# Fitting a helical minibinder to a bacterial nucleotidyltransferase domain protein

The target is a bacterial protein containing a nucleotidyltransferase domain. Its binding site is built largely from loops, with a proline-rich, hydrophobic stretch beside several aromatic side chains.

Target sequence: MGWPQLNHARMPVVLKEIPPLPPGWLKVSEHRERWECLRREAQEEARRLARILVDEYGALRVWLIGSTAGVWIFHEYSDVDIVVEGLDDRTFTRAWTRVPDLSRFRIDLRPRDELSDERWARLIPRPVLLAERP

Starting binder: SMIDFLVKYMAEQPDQEEAAENIAAVLSFYKNMLSEEASLEFIRQLARQAKKSGSANAINILRRGMKLHGFTEEEIEDFFAQ

Predicted structure:
Amino acid sequence: MGWPQLNHARMPVVLKEIPPLPPGWLKVSEHRERWECLRREAQEEARRLARILVDEYGALRVWLIGSTAGVWIFHEYSDVDIVVEGLDDRTFTRAWTRVPDLSRFRIDLRPRDELSDERWARLIPRPVLLAERP
Amino acid sequence: SMIDFLVKYMAEQPDQEEAAENIAAVLSFYKNMLSEEASLEFIRQLARQAKKSGSANAINILRRGMKLHGFTEEEIEDFFAQ
Repeated sequence: MGWPQLNHARMPVVLKEIPPLPPGWLKVSEHRERWECLRREAQEEARRLARILVDEYGALRVWLIGSTAGVWIFHEYSDVDIVVEGLDDRTFTRAWTRVPDLSRFRIDLRPRDELSDERWARLIPRPVLLAERP
Repeated sequence: SMIDFLVKYMAEQPDQEEAAENIAAVLSFYKNMLSEEASLEFIRQLARQAKKSGSANAINILRRGMKLHGFTEEEIEDFFAQ
């Protein structure tokens, strides 16, 4: 049960209605342990999804990037950023529409070739290899 | 408004480092909850109001929070030049 990703409601230039912050959001120190636990759970989930991408969709390699990989804040509303190598466009589209539904986390699935080699080399934190085709 | 609240919050915080972390979490939340255009406009309005407030504390905390959120110094200056 989630929003259709293709039906983006654009916010007007004047911000008239923005959601309120969740309770206690302005106390990161009080959430640090919970958010680190959540990051570890997200990492474990990403490894599970990566194995599915390799085994069922034929991906060559699957990587974790972004806040789930460390350094940046990861919270209940964060994306799990997964990069996939080796799927043709049709197969990637099928994975993109189906694999996120297997997880309680918000999955941002992208093909590796969307990122230039220069951009890839500069990612911080460095991408973490989750799974690889034998 | 949320912007007025956050500017007052930032102006009143004695621990700039802790407040900057809190602000980075706010920016992260709205990045995930708003469209890209709306999230950038939120940050522009927040910077504009912080500057208008005259509070060096608020400006310093917001700048540090933006840096922790991942903006470069050049991008931060652009937000405040609006």

The binder's second helix lies across target L21, W25, L26 and Y77, flanked by the first and third helices. All structures and outcomes here come from computation, with nothing measured in the lab. Each variant is built on the current lead, the best design so far, and mutations always refer to the binder.

## The central helix and its surroundings

The F29Y variant is predicted to bind as readily as the starting design. Either ring sits against target L21, P22, W25 and Y77, so the added hydroxyl seems to be tolerated without contributing.

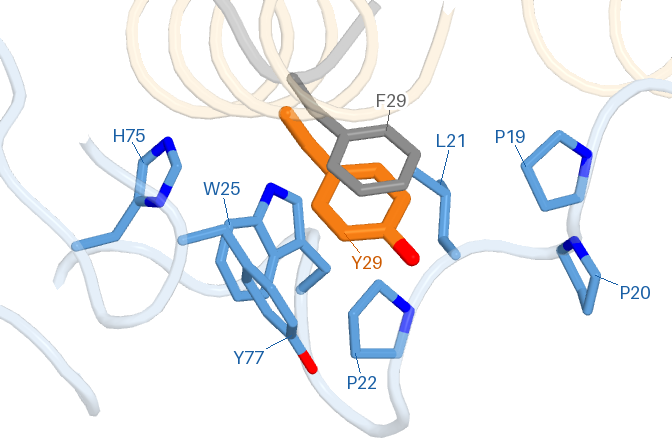
F29Y among target L21, P22, W25 and Y77, with the old side chain in gray, the new one in orange and target residues in blue. These views use one predicted model apiece and draw its polar contacts as dashes; the text goes by what most predictions agree on, which may be fewer bonds.

For Y9W with F29T, the computed result is far weaker binding. No reliable complex emerges. Threonine probably cannot fill the space of the F29 ring, though tryptophan could also disturb the place where binder Y9 meets target L26.

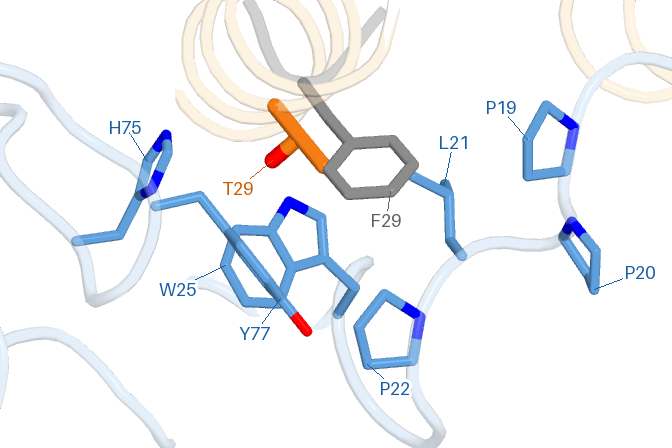
F29T with target L21, P22, W25 and Y77.

On this prediction, V26A with D78Y makes binding stronger. Alanine still touches target L21, and binder Y30 gains a hydrogen bond to that residue's backbone, perhaps because the helix settles closer. In the fifth helix, Y78 packs against target L6 and hydrogen-bonds to its backbone, where aspartate made no lasting contact. Either mutation could be responsible, and both enter the current lead.

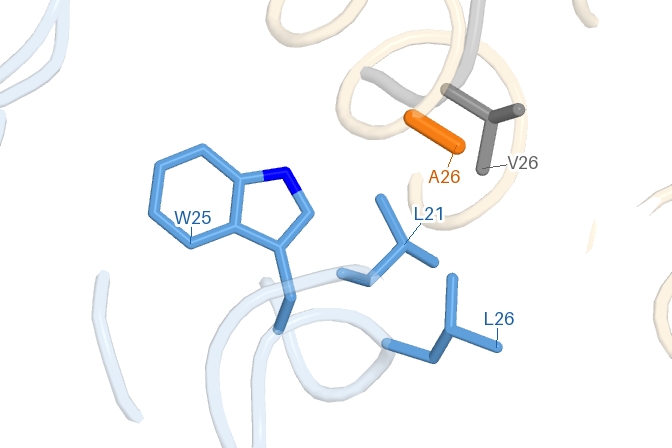
V26A with target L21, W25 and L26.

Versus this new lead, F29Y is expected to bind equally well. The ring again keeps its partners. Binder Y78 loses its hydrogen bond at no apparent cost, and the lead keeps F29.

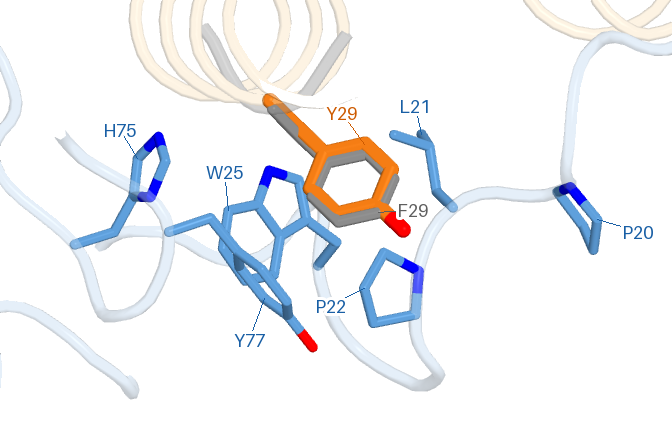
F29Y with target L21, P22, W25, H75 and Y77.

With A24G and S28D, the binder likely ranks far below the current lead. Position 24 only grazes the target either way, and aspartate retains serine's hydrogen bond to target H75. Binder L40 leaves target W3, but the contacts hardly explain so large a drop. Glycine may loosen the helix, or the new charge may be costly to bury.

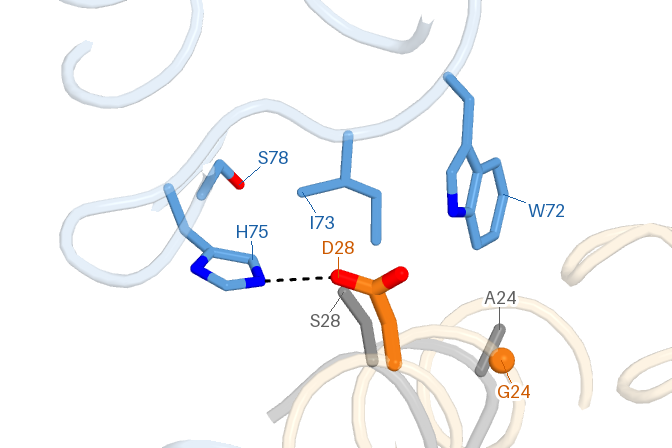
S28D and A24G with target W72, I73, H75 and S78.

The M2Q and F29Y variant binds about the same as the current lead in the model, and is not kept. In the first helix, glutamine stays against target I18 and P20 while trading L21 for P19. This edge of the site apparently accepts a polar side chain.

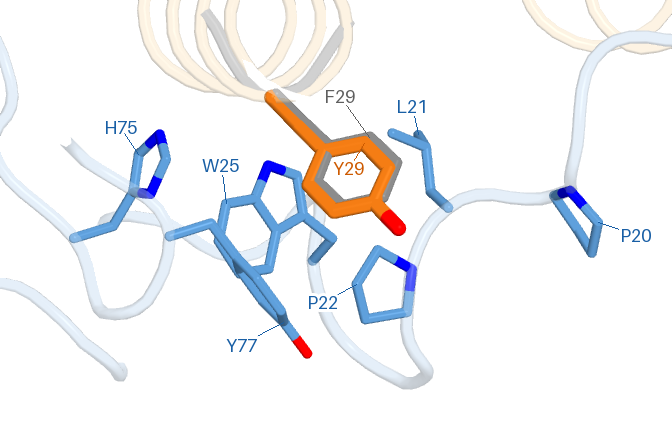
F29Y with target P20, L21, P22, W25 and Y77.

Carrying F29W and L34F, the binder is predicted to bind less readily. Tryptophan keeps the ring's partners, and F34, in the loop after the central helix, reaches target P19 as well as I18. Meanwhile, binder E75 loses its contact with target L6, and binder Y78 its hydrogen bond there. The extra bulk may shift the binder, though neither mutation is isolated.

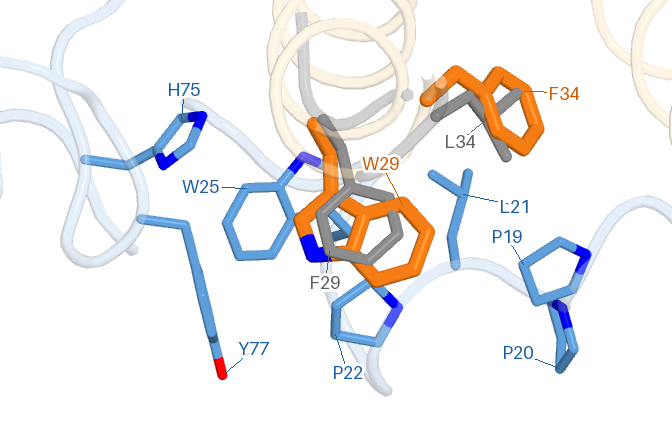
F29W and L34F, shown with target P19, L21, P22, W25 and Y77.

The calculation for L6V with F29T gives far weaker binding. There is no dependable pose to inspect. Valine shortens a side chain that rests on target L26, but F29T has now accompanied large losses with different partners, making the missing ring the likelier cause.

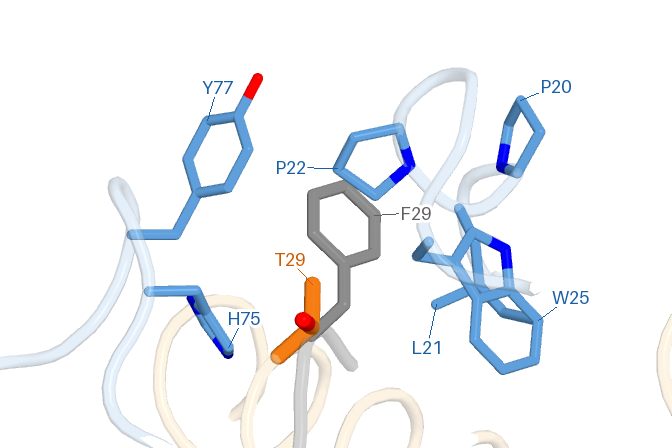
F29T with target L21, P22, W25, H75 and Y77.

N22Y with E41I would, on this prediction, make binding much weaker. The model cannot place the binder with confidence. In the lead, N22 hydrogen-bonds to the backbone of target L26 and V28, an arrangement a bulky tyrosine is unlikely to reproduce. Isoleucine also replaces the glutamate lying against target V13 and L15, so the cause is uncertain.

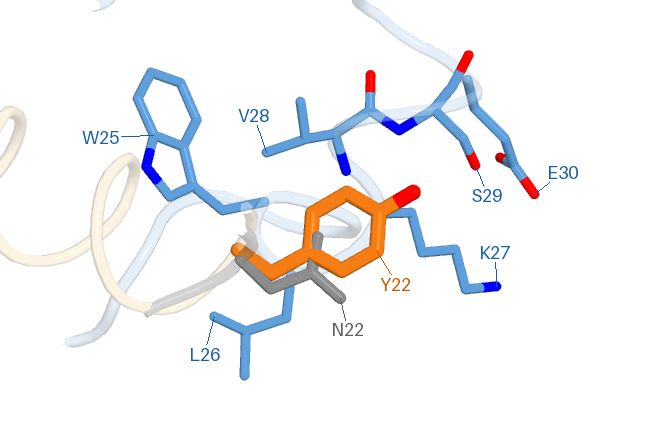
N22Y, laid onto the earlier design's pose, with target W25, L26, K27 and V28.

Against the current lead, S28P with A38V is modelled as binding far worse. Its placement is unresolved. Proline removes the hydroxyl that bonds to target H75 and probably distorts the central helix. Valine adds bulk in the third helix, where alanine only brushes target V13 and L15.

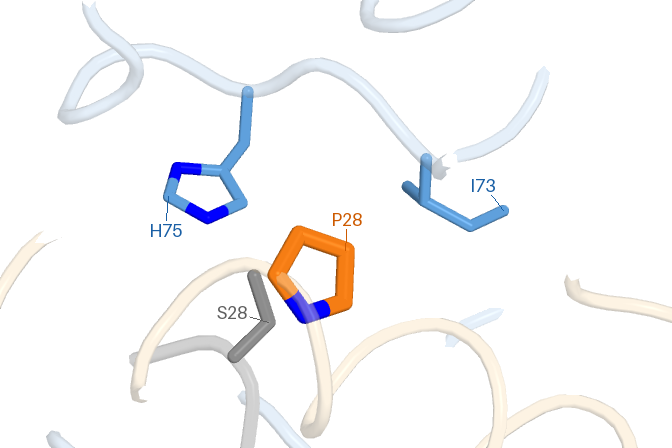
S28P with target I73 and H75.

## The target's aromatic loop and N-terminus

With F5Y and N32S, the binder likely ranks above the current lead. Tyrosine keeps the first helix's packing on target L26. Serine adds a hydrogen bond to the backbone of target Y77, which N32 made in the starting design but not in the lead, and binder S28 gains a backbone hydrogen bond to target H75. A shorter polar side chain may let the helix approach this loop, although F5Y could contribute. Both are carried forward.

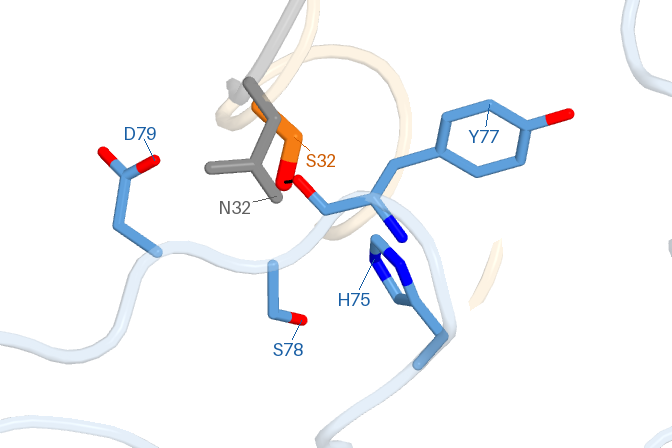
N32S with target H75, Y77, S78 and D79.

Set beside the current lead, the E75D variant has about the same predicted affinity. This fifth-helix residue moves from target L6 to W3, while binder K31, H69 and F71 let go of W3. Such reshuffling suggests that the target's N-terminus is a loose partner. The lead keeps E75.

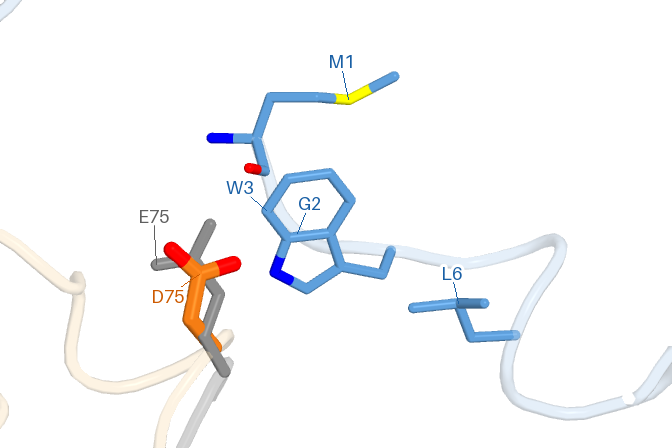
E75D with target M1, G2, W3 and L6.

Given N22T and A25G, the binder is expected to bind far less readily. No trustworthy pose is found. Threonine lacks the amide with which N22 reaches the target backbone. Glycine removes the methyl group resting on target W35 and may weaken the helix where it hydrogen-bonds to target W25. Either could account for the loss.

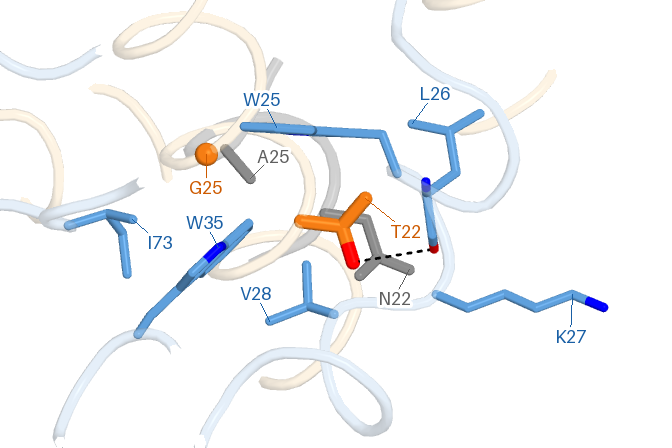
N22T and A25G with target W25, L26, V28 and W35.

F71V leaves computed binding essentially unaltered and is set aside. Valine still touches target W3 from its binder loop, so a ring seems unnecessary here. Binder S28 gains contact with target I73, while other contacts with target W3 and L6 disappear.

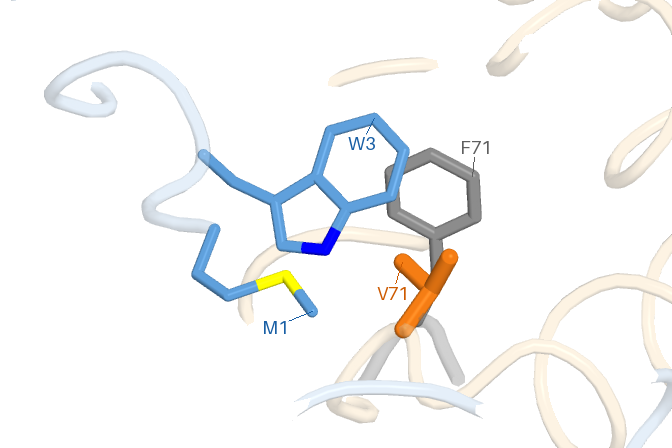
F71V with target M1 and W3.

## The leucine patch and the interface rim

By this prediction, A26F with E41P makes binding far weaker. The complex has no convincing arrangement. Alanine and valine both fit against target L21, but phenylalanine may be too large. Proline could independently disrupt the third helix beside target V13 and L15.

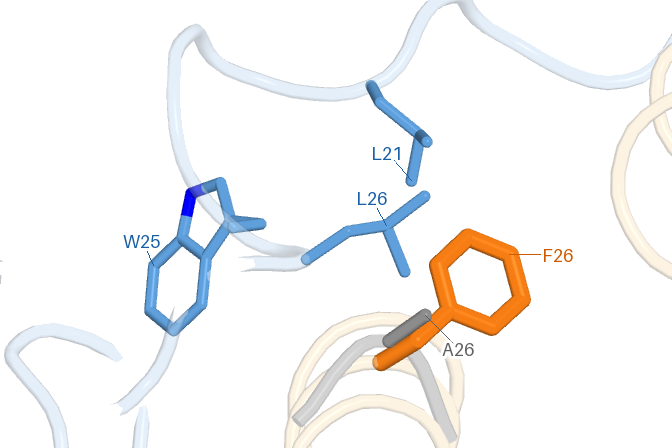
A26F with target L21, W25 and L26.

Compared with the current lead, L6F with K31M is predicted to bind worse. Phenylalanine reaches target L21 as well as L26, but binder M2 loses L21, so the ring may simply displace a neighbor. Methionine removes the positive charge at position 31 and keeps no stable contact, whereas lysine lay against target W3. Their effects cannot be separated.

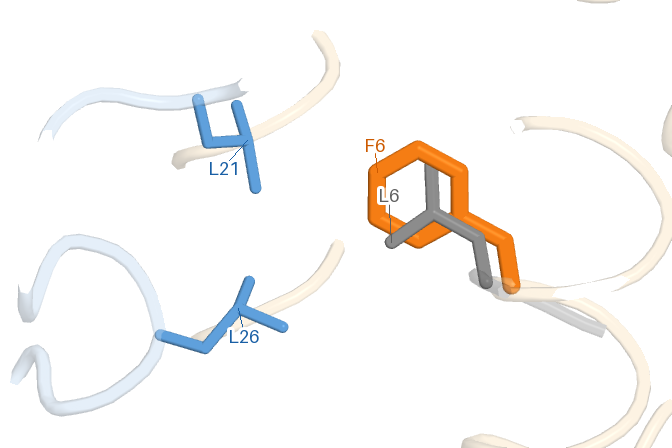
L6F with target L21 and L26.

With K31R, the binder likely ranks above the current lead. Arginine packs against target W72 instead of W3, plausibly because its flat, charged tip suits that tryptophan's ring. Binder S28 now packs on target I73 and hydrogen-bonds to its backbone, and the backbone of binder F29 bonds to target H75. F71V produced the I73 contacts without a benefit, so they are unlikely to be the whole explanation. This single mutation joins the lead.

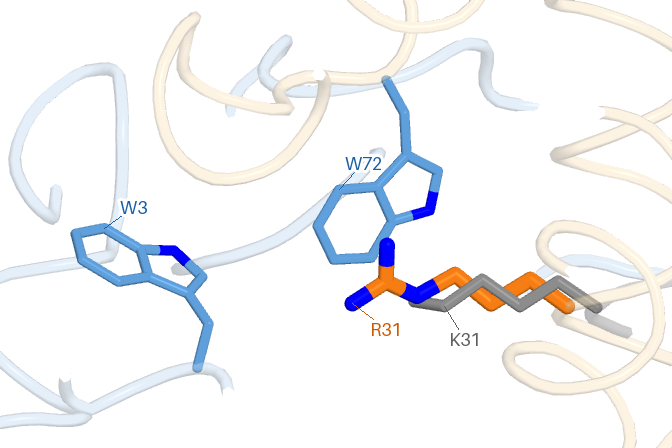
K31R with target W3 and W72.

## The whole interface

The best design combines F5Y, V26A, K31R, N32S and D78Y. It is predicted to bind far better than the start, with a confidently modelled interface.

Final binder: SMIDYLVKYMAEQPDQEEAAENIAAALSFYRSMLSEEASLEFIRQLARQAKKSGSANAINILRRGMKLHGFTEEEIEYFFAQ

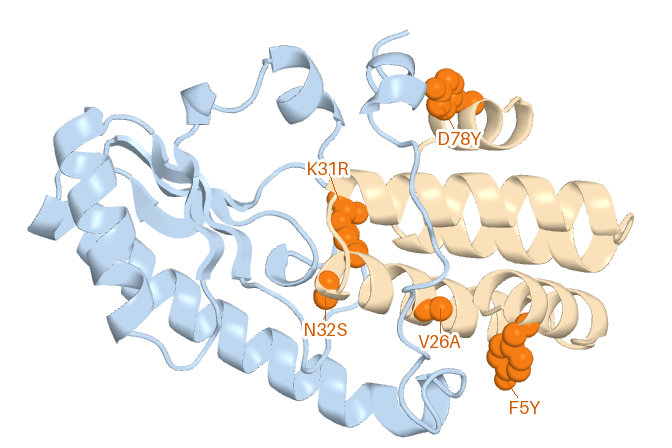
The final complex, with the target in pale blue, the binder in pale orange and side chains that differ from the start as orange spheres.

The predictions favor an intact central helix with phenylalanine or tyrosine at position 29, set among target L21, P22, W25 and Y77. Binder N22 and Y30 supply hydrogen bonds to the target backbone, while small residues at 25 and 26 fit against target W35 and L21. Along the target's aromatic loop, the favored design has serines at 28 and 32 and arginine at 31, the only gain traced to a single mutation.

Around this core, binder positions 5, 6 and 9 cover target L26 with aromatic or leucine side chains, and binder E21 and E36 form salt bridges with target R32 and R119. Contacts with target W3 and L6 look dispensable, and even binder Y78 is absent from the final interface.

The predictions argue against removing the ring at 29, replacing N22, putting aspartate at 28, adding bulk at 26, 29 or 34, and placing glycine or proline in the contacting helices. These cautions come from paired mutations, so each is an inference.